Designing a minibinder for the transcriptional regulator YhcF

The target is YhcF, a GntR-family DNA-binding transcriptional regulator from Bacteroidota.

Target sequence: MDFSEHKNIFLQIRDWLVDQILTGKLSHGDKIPSVRELAADIEVNRNTVMRSYALMEEEGILENKRGIGFFVSLDAKSKLLDIQRKEFFAETLPPILHQIQVLHLNSKDLESLLAVIHSNDNNNEKEQ

Starting binder sequence: SKEIKRLIEDIKDAERWRGILEYKKKDLGGEYSPEENEWIDEALAEVNKELAELIKQLKEALQ

Predicted structure:
Amino acid sequence: MDFSEHKNIFLQIRDWLVDQILTGKLSHGDKIPSVRELAADIEVNRNTVMRSYALMEEEGILENKRGIGFFVSLDAKSKLLDIQRKEFFAETLPPILHQIQVLHLNSKDLESLLAVIHSNDNNNEKEQ
Amino acid sequence: SKEIKRLIEDIKDAERWRGILEYKKKDLGGEYSPEENEWIDEALAEVNKELAELIKQLKEALQ
């Protein structure tokens, strides 16, 4: 695992685990490595790994079974999608809307964005 | 600014982590292994140091 210098290491560990859950490498009920095992494997401080696991437990993505270990929660994937949607609307979209307004971008300028949205609309309807 | 927003978010995250550690230490005084209790004390020292540094950086950025 390679870490970026511009982002907190415990958040990068979280992102790595999130990717494994969203891609299906980790499924509901799977046991994830212990804090000690992962810390040794990726050569990071135990407290950093524990901080990442604690954040994900608070988010409802991981479940701590005392004396046994950490496990992927039943609804981890759906909760992750909800979290990503909330972050998109709260943090990602507003500065984009501001730039669209400042630069006076119109639908012709944003054809690629509209194409993605229209594709999603067709898929979500699932007519056929 | 972008730097001030990042410092505020880092402070919030660090305070959240400290709160979790304090709860675990207070609530579970004999339910964790001795090694886990030791990690909690070490983690508390680290996050208090982190918070002091982040607050210092925030104060400097606001000048």
């Amino acid at each position: 695992m390679d870490f970026s210098e511009h982002k907190n290491i415990f958040l990068q560990i979280r992102d790595w685990l999130v990717d494994q859950i969203l891609t299906g490498k980790l499924s509901h009920g799977d046991k994830i490595p212990s804090v000690r095992e992962l810390a040794a494997d990726i050569e990071v401080n135990r407290n950093t790994v524990m901080r990442s696991y604690a954040l994900m437990e608070e988010e409802g993505i991981l479940e701590n079974k005392r004396g046994i270990g950490f496990f992927v929660s039943l609804d981890a994937k759906s909760k992750l999608l909800d979290i990503q949607r909330k972050e998109f609307f709260a943090e990602t979209l507003p500065p984009i809307l501001h730039q669209i307004q400042v630069l006076h971008l119109n639908s012709k300028d944003l054809e690629s964005l509209l194409a993605v949205i229209h594709s999603n609309d067709n898929n979500n309807e699932k007519e056929q | 600014s972008k730097e001030i927003k990042r410092l505020i978010e880092d402070i919030k995250d660090a305070e959240r982590w400290r709160g979790i550690l304090e709860y675990k230490k207070k609530d579970l005084g004999g339910e964790y292994s001795p090694e886990e209790n030791e990690w909690i004390d070490e983690a508390l020292a680290e996050v208090n140091k982190e918070l002091a540094e982040l607050i210092k950086q925030l104060k400097e950025a606001l000048q």

None of these binders has been made or tested, and every structure and outcome is a computed prediction.

Mutant 1. We change the binder's glutamate 35 to alanine. In the starting design, Glu35 sits in helix 2 and forms salt bridges with the target's Arg36 and Arg46. The way I read the prediction, this substitution is a non-event for binding, and the starting design remains the running best. Ala35 keeps no steady contact with the target. The salt bridges seem dispensable, perhaps because charges near the surface interact almost as well with water as with each other.

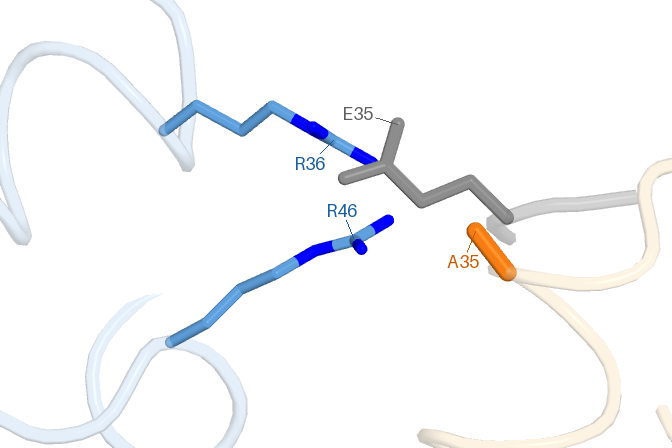
Glutamate 35 to alanine beside the target's Arg36 and Arg46, with the old side chain in gray, the new one in orange and target residues in blue. These views use one predicted model apiece and draw its polar contacts as dashes; the description keeps to bonds found in a majority of the models.

Mutant 2. Two binder substitutions come together, alanine 14 to glycine and glutamate 46 to leucine. Ala14, in helix 1, grazes the target's Arg51, while Glu46, in helix 2, lightly touches the target's Asn45 and Asn47. Set against the running best, this variant is predicted to be a weaker binder and is dropped. It has no reliably modelled placement on the target. Glycine may loosen the helix, and leucine cannot hydrogen bond with the asparagines, but we cannot separate the two effects.

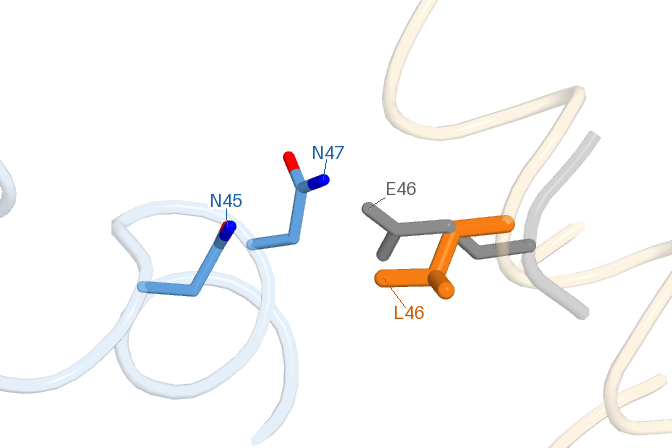
Glutamate 46 to leucine, shown with the target's Asn45 and Asn47.

Mutant 3. Now we change only glutamate 46 to phenylalanine, again replacing the binder side chain that brushes the target's Asn45 and Asn47. Relative to the running best, the substitution makes for a poorer predicted binder, so Glu46 stays. No convincing complex emerges. Both hydrophobic replacements at this position appear in weaker mutants, which suggests that the asparagines prefer a polar neighbor.

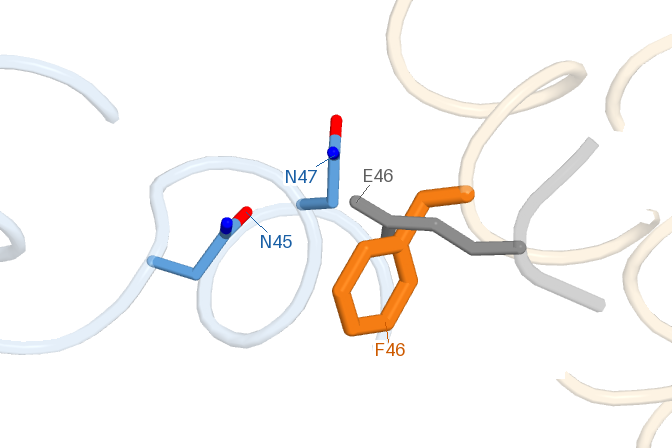
Glutamate 46 to phenylalanine, shown with the target's Asn45 and Asn47.

Mutant 4. This mutant combines arginine 16 to isoleucine with alanine 43 to asparagine. The binder's Arg16, in helix 1, lies against the target's Glu58 and forms a salt bridge with it. Ala43, in helix 2, rests on the target's Asn47. Predicted binding deteriorates, and neither substitution is kept. The binder's position becomes uncertain. Losing the charge pair is a plausible cause, although Asn43 may contribute.

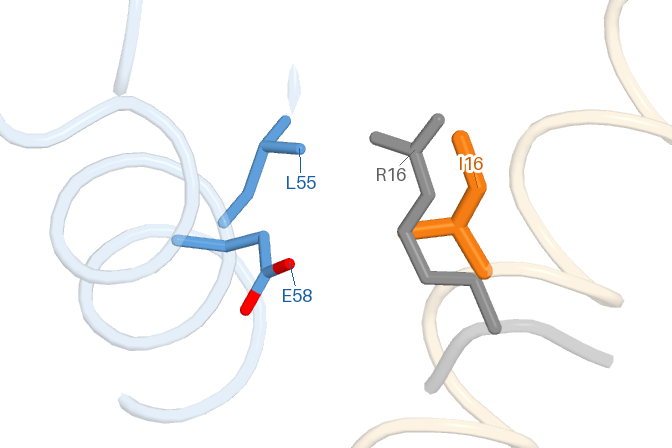
Arginine 16 to isoleucine, shown with the target's Leu55 and Glu58.

Mutant 5. Consider arginine 16 to serine alone, at the binder position that packs and pairs with the target's Glu58. This substitution tends to worsen binding in the prediction, and the running best is unchanged. Again the binder finds no well-defined placement. Changing Arg16 is thus enough to do harm, probably because serine has neither the reach nor the positive charge to engage Glu58.

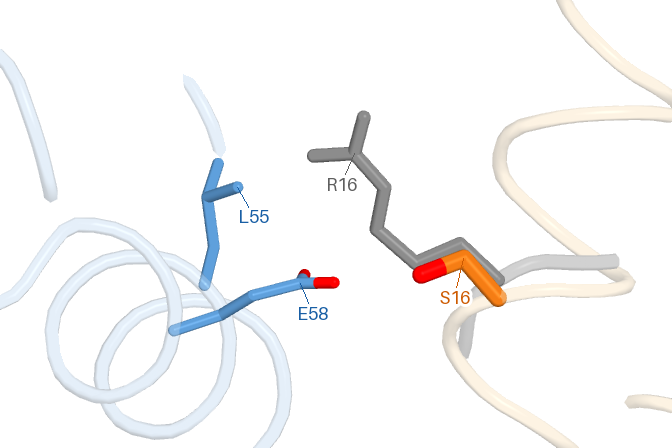
Arginine 16 to serine, shown with the target's Leu55 and Glu58.

Mutant 6. We change tryptophan 17 to glutamine in the binder's helix 1. Trp17 lies across the target's Met50, Arg51 and Ala54. As I see it, this is a predicted gain for binding, and the mutant becomes the running best. Gln17 packs against the target's Phe10, and the binder shifts. Its Ile20 now meets the target's Glu58, and its Lys24 both packs and forms a salt bridge with the target's Glu57. Meanwhile, the binder's Arg16 and Ala43 stop packing on the target's Glu58 and Asn47, respectively. The bulky indole may have been holding the binder in a less favorable position.

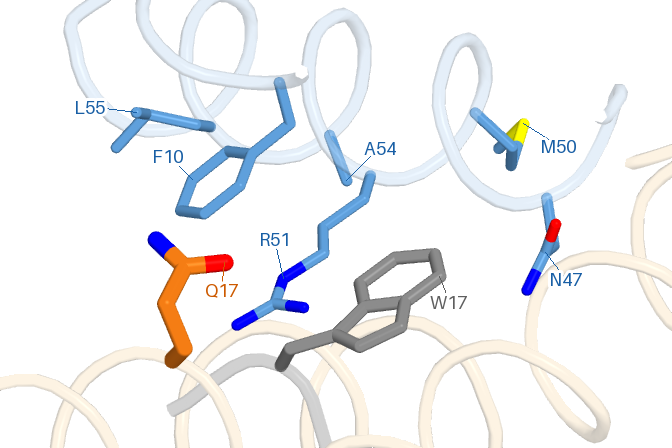
Tryptophan 17 to glutamine, shown with the target's Phe10, Asn47, Met50, Arg51, Ala54 and Leu55.

Mutant 7. Next comes tryptophan 39 to tyrosine, in the binder's helix 2. In the running best, Trp39 covers the target's Val35, Arg36, Arg46, Asn47 and Met50. The variant is predicted to be a roughly equivalent binder and is not carried forward. Tyr39 still reaches the target's Val35, Arg46 and Met50. The binder's Glu36 loses its packing on Met50, and its Glu46 loses a hydrogen bond to Asn47. In this arrangement, a smaller aromatic ring apparently covers enough of the patch.

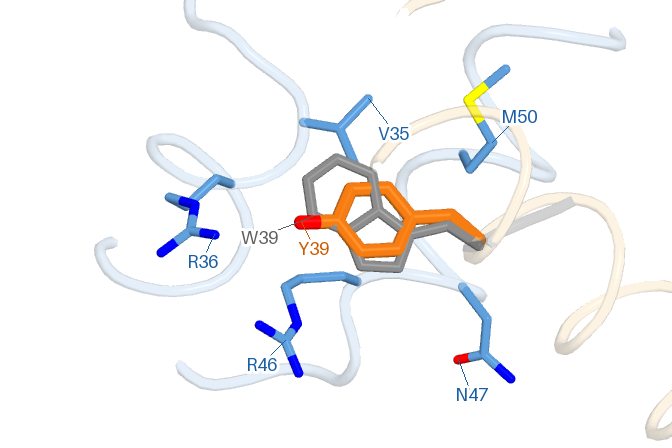
Tryptophan 39 to tyrosine, shown with the target's Val35, Arg36, Arg46, Asn47 and Met50.

Mutant 8. At the same binder position, with its broad contact around the target's Val35 and Met50, we try tryptophan 39 to glutamine. Relative to the running best, this makes a poorer binder in the model, so Trp39 stays. Gln39 packs only on Val35 and Met50. The binder's Glu35 gains a salt bridge with the target's Arg46, and its Ala43 meets the target's Asn47. However, the binder's Tyr32 and Glu36 come away from Met50, and its Glu42 from Asn47. A flexible amide is probably a poor substitute for a flat ring on this partly hydrophobic surface.

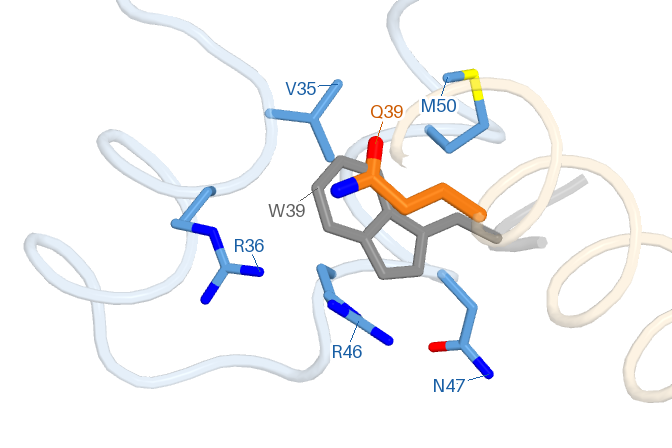
Tryptophan 39 to glutamine, shown with the target's Val35, Arg36, Arg46, Asn47 and Met50.

Mutant 9. We change arginine 16 to glutamate. In the running best, the binder's Arg16 makes only glancing contact with the target's Leu55. Predicted binding deteriorates sharply, and the mutant is discarded. No dependable complex is obtained. So light a contact does not explain the loss, but charge may: the target's Glu58 and Glu59 are nearby and would be expected to repel another carboxylate.

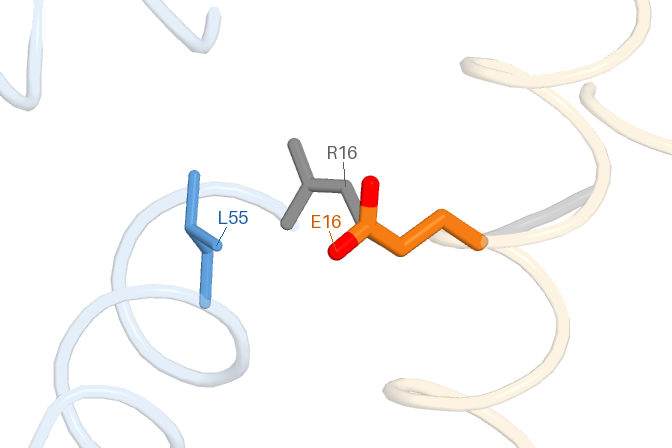
Arginine 16 to glutamate, laid onto the earlier design's pose beside the target's Leu55.

Mutant 10. Consider tyrosine 32 to leucine, in the loop between the binder's helices. Tyr32 packs against the target's Met50, Asn64 and Phe70 and hydrogen bonds to its Glu57. The substitution is predicted to worsen binding, so Tyr32 is retained. The mutant cannot be placed with confidence. Leucine is hydrophobic too, but it lacks the ring and the hydroxyl, and either could matter here.

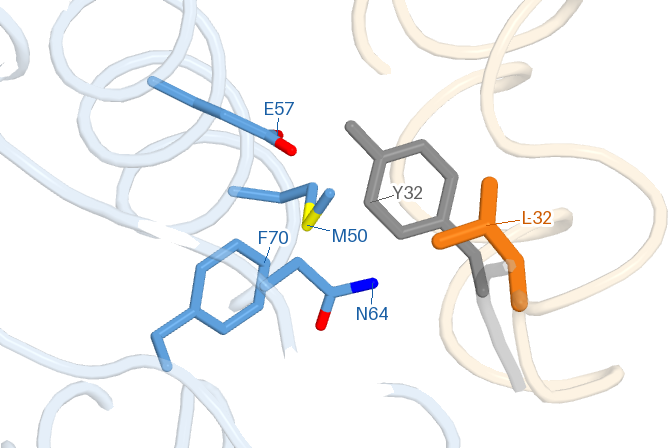
Tyrosine 32 to leucine, laid onto the earlier design's pose with the target's Met50, Glu57, Asn64 and Phe70.

Mutant 11. We change alanine 43 to leucine in the binder's helix 2, where Ala43 now only skims the target's Asn47 and Arg51. I read this as a predicted gain for binding, and the mutant becomes the running best, with both Gln17 and Leu43. Leu43 packs on the target's Asn47 and Met50, and the binder moves again. Its Arg16 now lies on the target's Leu55 and pairs with Glu58, while its Gln17 hydrogen bonds to the backbone of the target's Arg51. In exchange, the binder's Lys24 stops packing on the target's Glu57, and its Tyr32 loses both the packing on Met50 and the hydrogen bond to Glu57. Leucine probably fills space that alanine leaves empty, though the shift may also help.

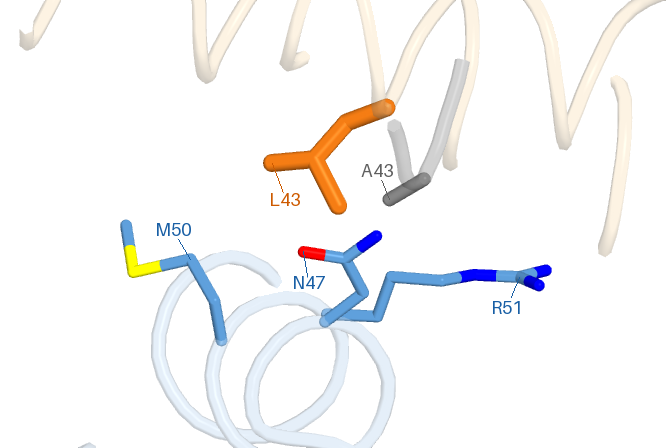
Alanine 43 to leucine, shown with the target's Asn47, Met50 and Arg51.

Mutant 12. We revisit tryptophan 39 to tyrosine on the new running best. The binder's Trp39 now packs on the target's Val35, Arg46 and Met50 and hydrogen bonds to its Asn47. This time the variant is predicted to be a much weaker binder and is set aside. It has no trustworthy bound arrangement. The shifted interface may depend on the indole's exact shape or its hydrogen bond. Compare mutant 7: a substitution tolerated in one background can be costly in another.

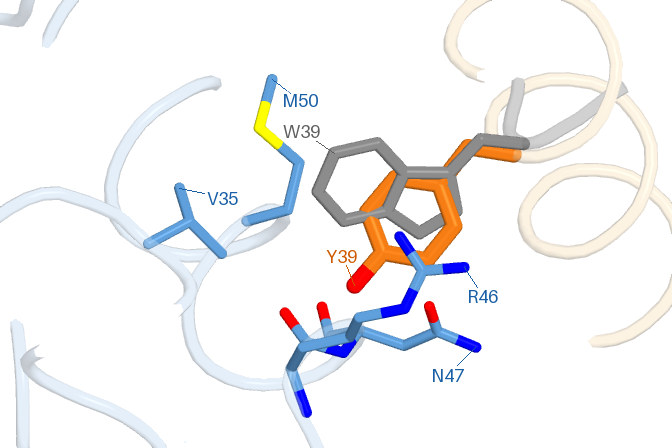
Tryptophan 39 to tyrosine, laid onto the earlier design's pose with the target's Val35, Arg46, Asn47 and Met50.

Mutant 13. We change leucine 43 to phenylalanine, replacing the binder side chain that rests on the target's Asn47 and Met50. Relative to the running best, this makes a far poorer predicted binder, so Leu43 stays. The prediction settles on no clear placement. The larger, rigid ring may simply not fit the space that accepts leucine.

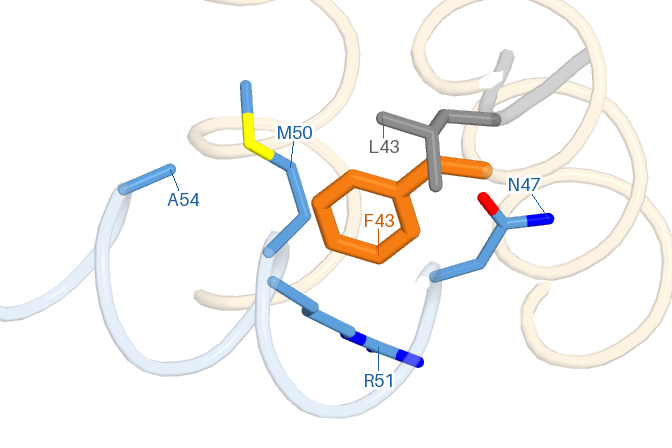
Leucine 43 to phenylalanine, shown with the target's Asn47, Met50, Arg51 and Ala54.

Mutant 14. Here arginine 16 to glutamine accompanies leucine 43 to serine. The binder's Arg16 packs on the target's Leu55 and forms salt bridges with its Glu58 and Glu59, while Leu43 contacts the target's Asn47 and Met50. Modelled binding deteriorates greatly, and both substitutions are dropped. The bound position is again unresolved. The mutant gives up a positive charge on one helix and hydrophobic bulk on the other, and either could account for the loss.

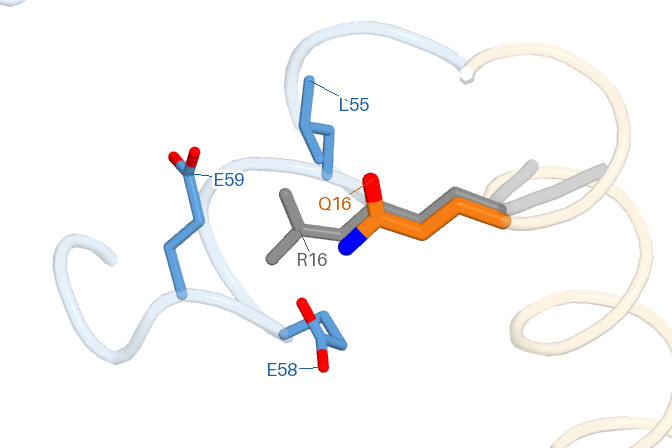
Arginine 16 to glutamine, laid onto the earlier design's pose with the target's Leu55, Glu58 and Glu59.

Mutant 15. Consider glutamine 17 to tyrosine together with glycine 29 to alanine, both in the binder's helix 1. Gln17 packs on the target's Phe10 and Arg51 and hydrogen bonds to Arg51, including its backbone. Gly29 has no lasting target contact. The pair is predicted to improve binding and gives the new running best. Tyr17 packs on the target's Arg51 and Ala54, Ala29 still makes no steady contact, and the binder's Leu43 loses its packing on the target's Met50. Tyrosine may offer a flat surface with less bulk than the original tryptophan, and alanine may stabilize the helix. Neither can be credited alone.

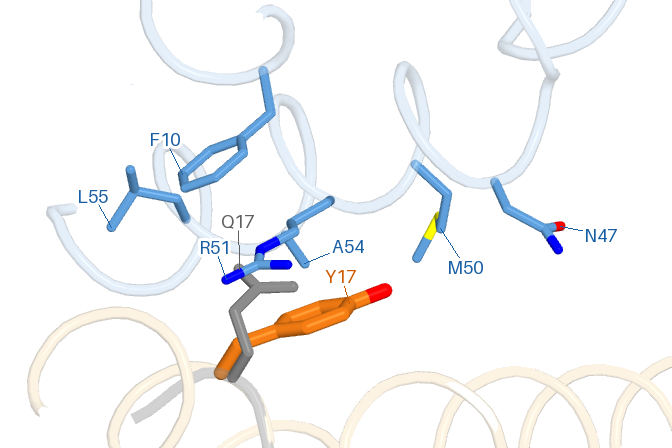
Glutamine 17 to tyrosine, shown with the target's Phe10, Asn47, Met50, Arg51, Ala54 and Leu55.

Mutant 16. We change leucine 43 to valine. The binder's Leu43 currently packs against the target's Asn47. To my eye, the prediction shows a large loss for binding, and the running best stands. Val43 only brushes the target's Asn47 and Met50. The binder's Glu42 also loses its hydrogen bond to Asn47, and its Glu46 stops packing there. Valine is shorter and less suited to a helix, which may loosen this whole group of contacts.

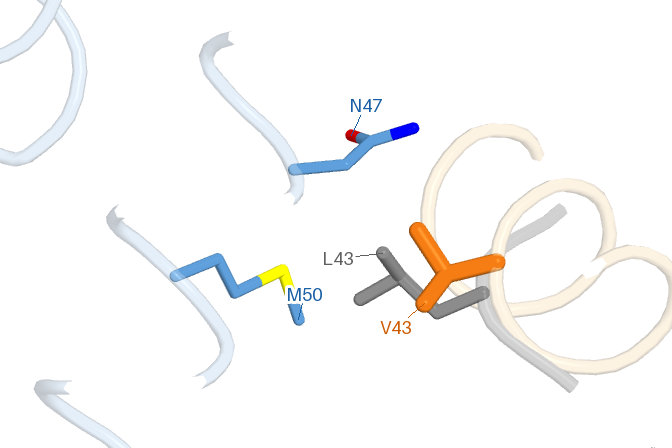
Leucine 43 to valine, shown with the target's Asn47 and Met50.

The best design overall is mutant 15. It differs from the start by tryptophan 17 to tyrosine, glycine 29 to alanine and alanine 43 to leucine. It is predicted to bind far better than the starting design, with a confidently modelled interface.

Final binder sequence: SKEIKRLIEDIKDAERYRGILEYKKKDLAGEYSPEENEWIDELLAEVNKELAELIKQLKEALQ

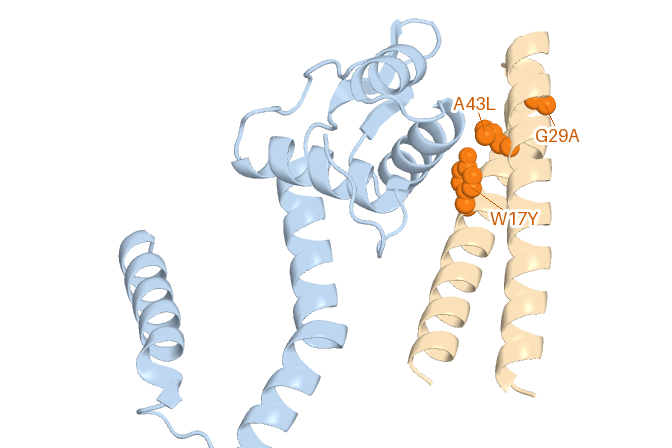
The whole final complex, with the target in pale blue, the binder in pale orange and the side chains that differ from the start as orange spheres.

What does this target want? On the binder's helix 1, the predictions favor a long, positive side chain at position 16, where arginine packs on the target's Leu55 and pairs with Glu58. Every mutant that replaces it fares worse. At binder position 17, glutamine is favored over tryptophan, and tyrosine with Ala29 does better still, lying on the target's Arg51 and Ala54. The binder's Ile20 extends this packing across the target's Ala54, Leu55 and Glu58. Its Lys24 and Glu50 pair with the target's Glu57 and Arg51, respectively, though none of these three binder residues is varied here.

On the binder's helix 2, the predictions favor tryptophan at position 39, covering the target's Val35, Arg46 and Met50, and leucine at position 43. Trp39 and the binder's Glu42 and Glu46 all hydrogen bond to the target's Asn47, against which Leu43 packs. The starting salt bridges of the binder's Glu35 appear optional. The binder substitutions to avoid, by these predictions, are a short or acidic residue at 16, leucine for Tyr32, glutamine at 39 (and tyrosine once Leu43 is present), valine or phenylalanine at 43, and a bulky hydrophobic residue at 46.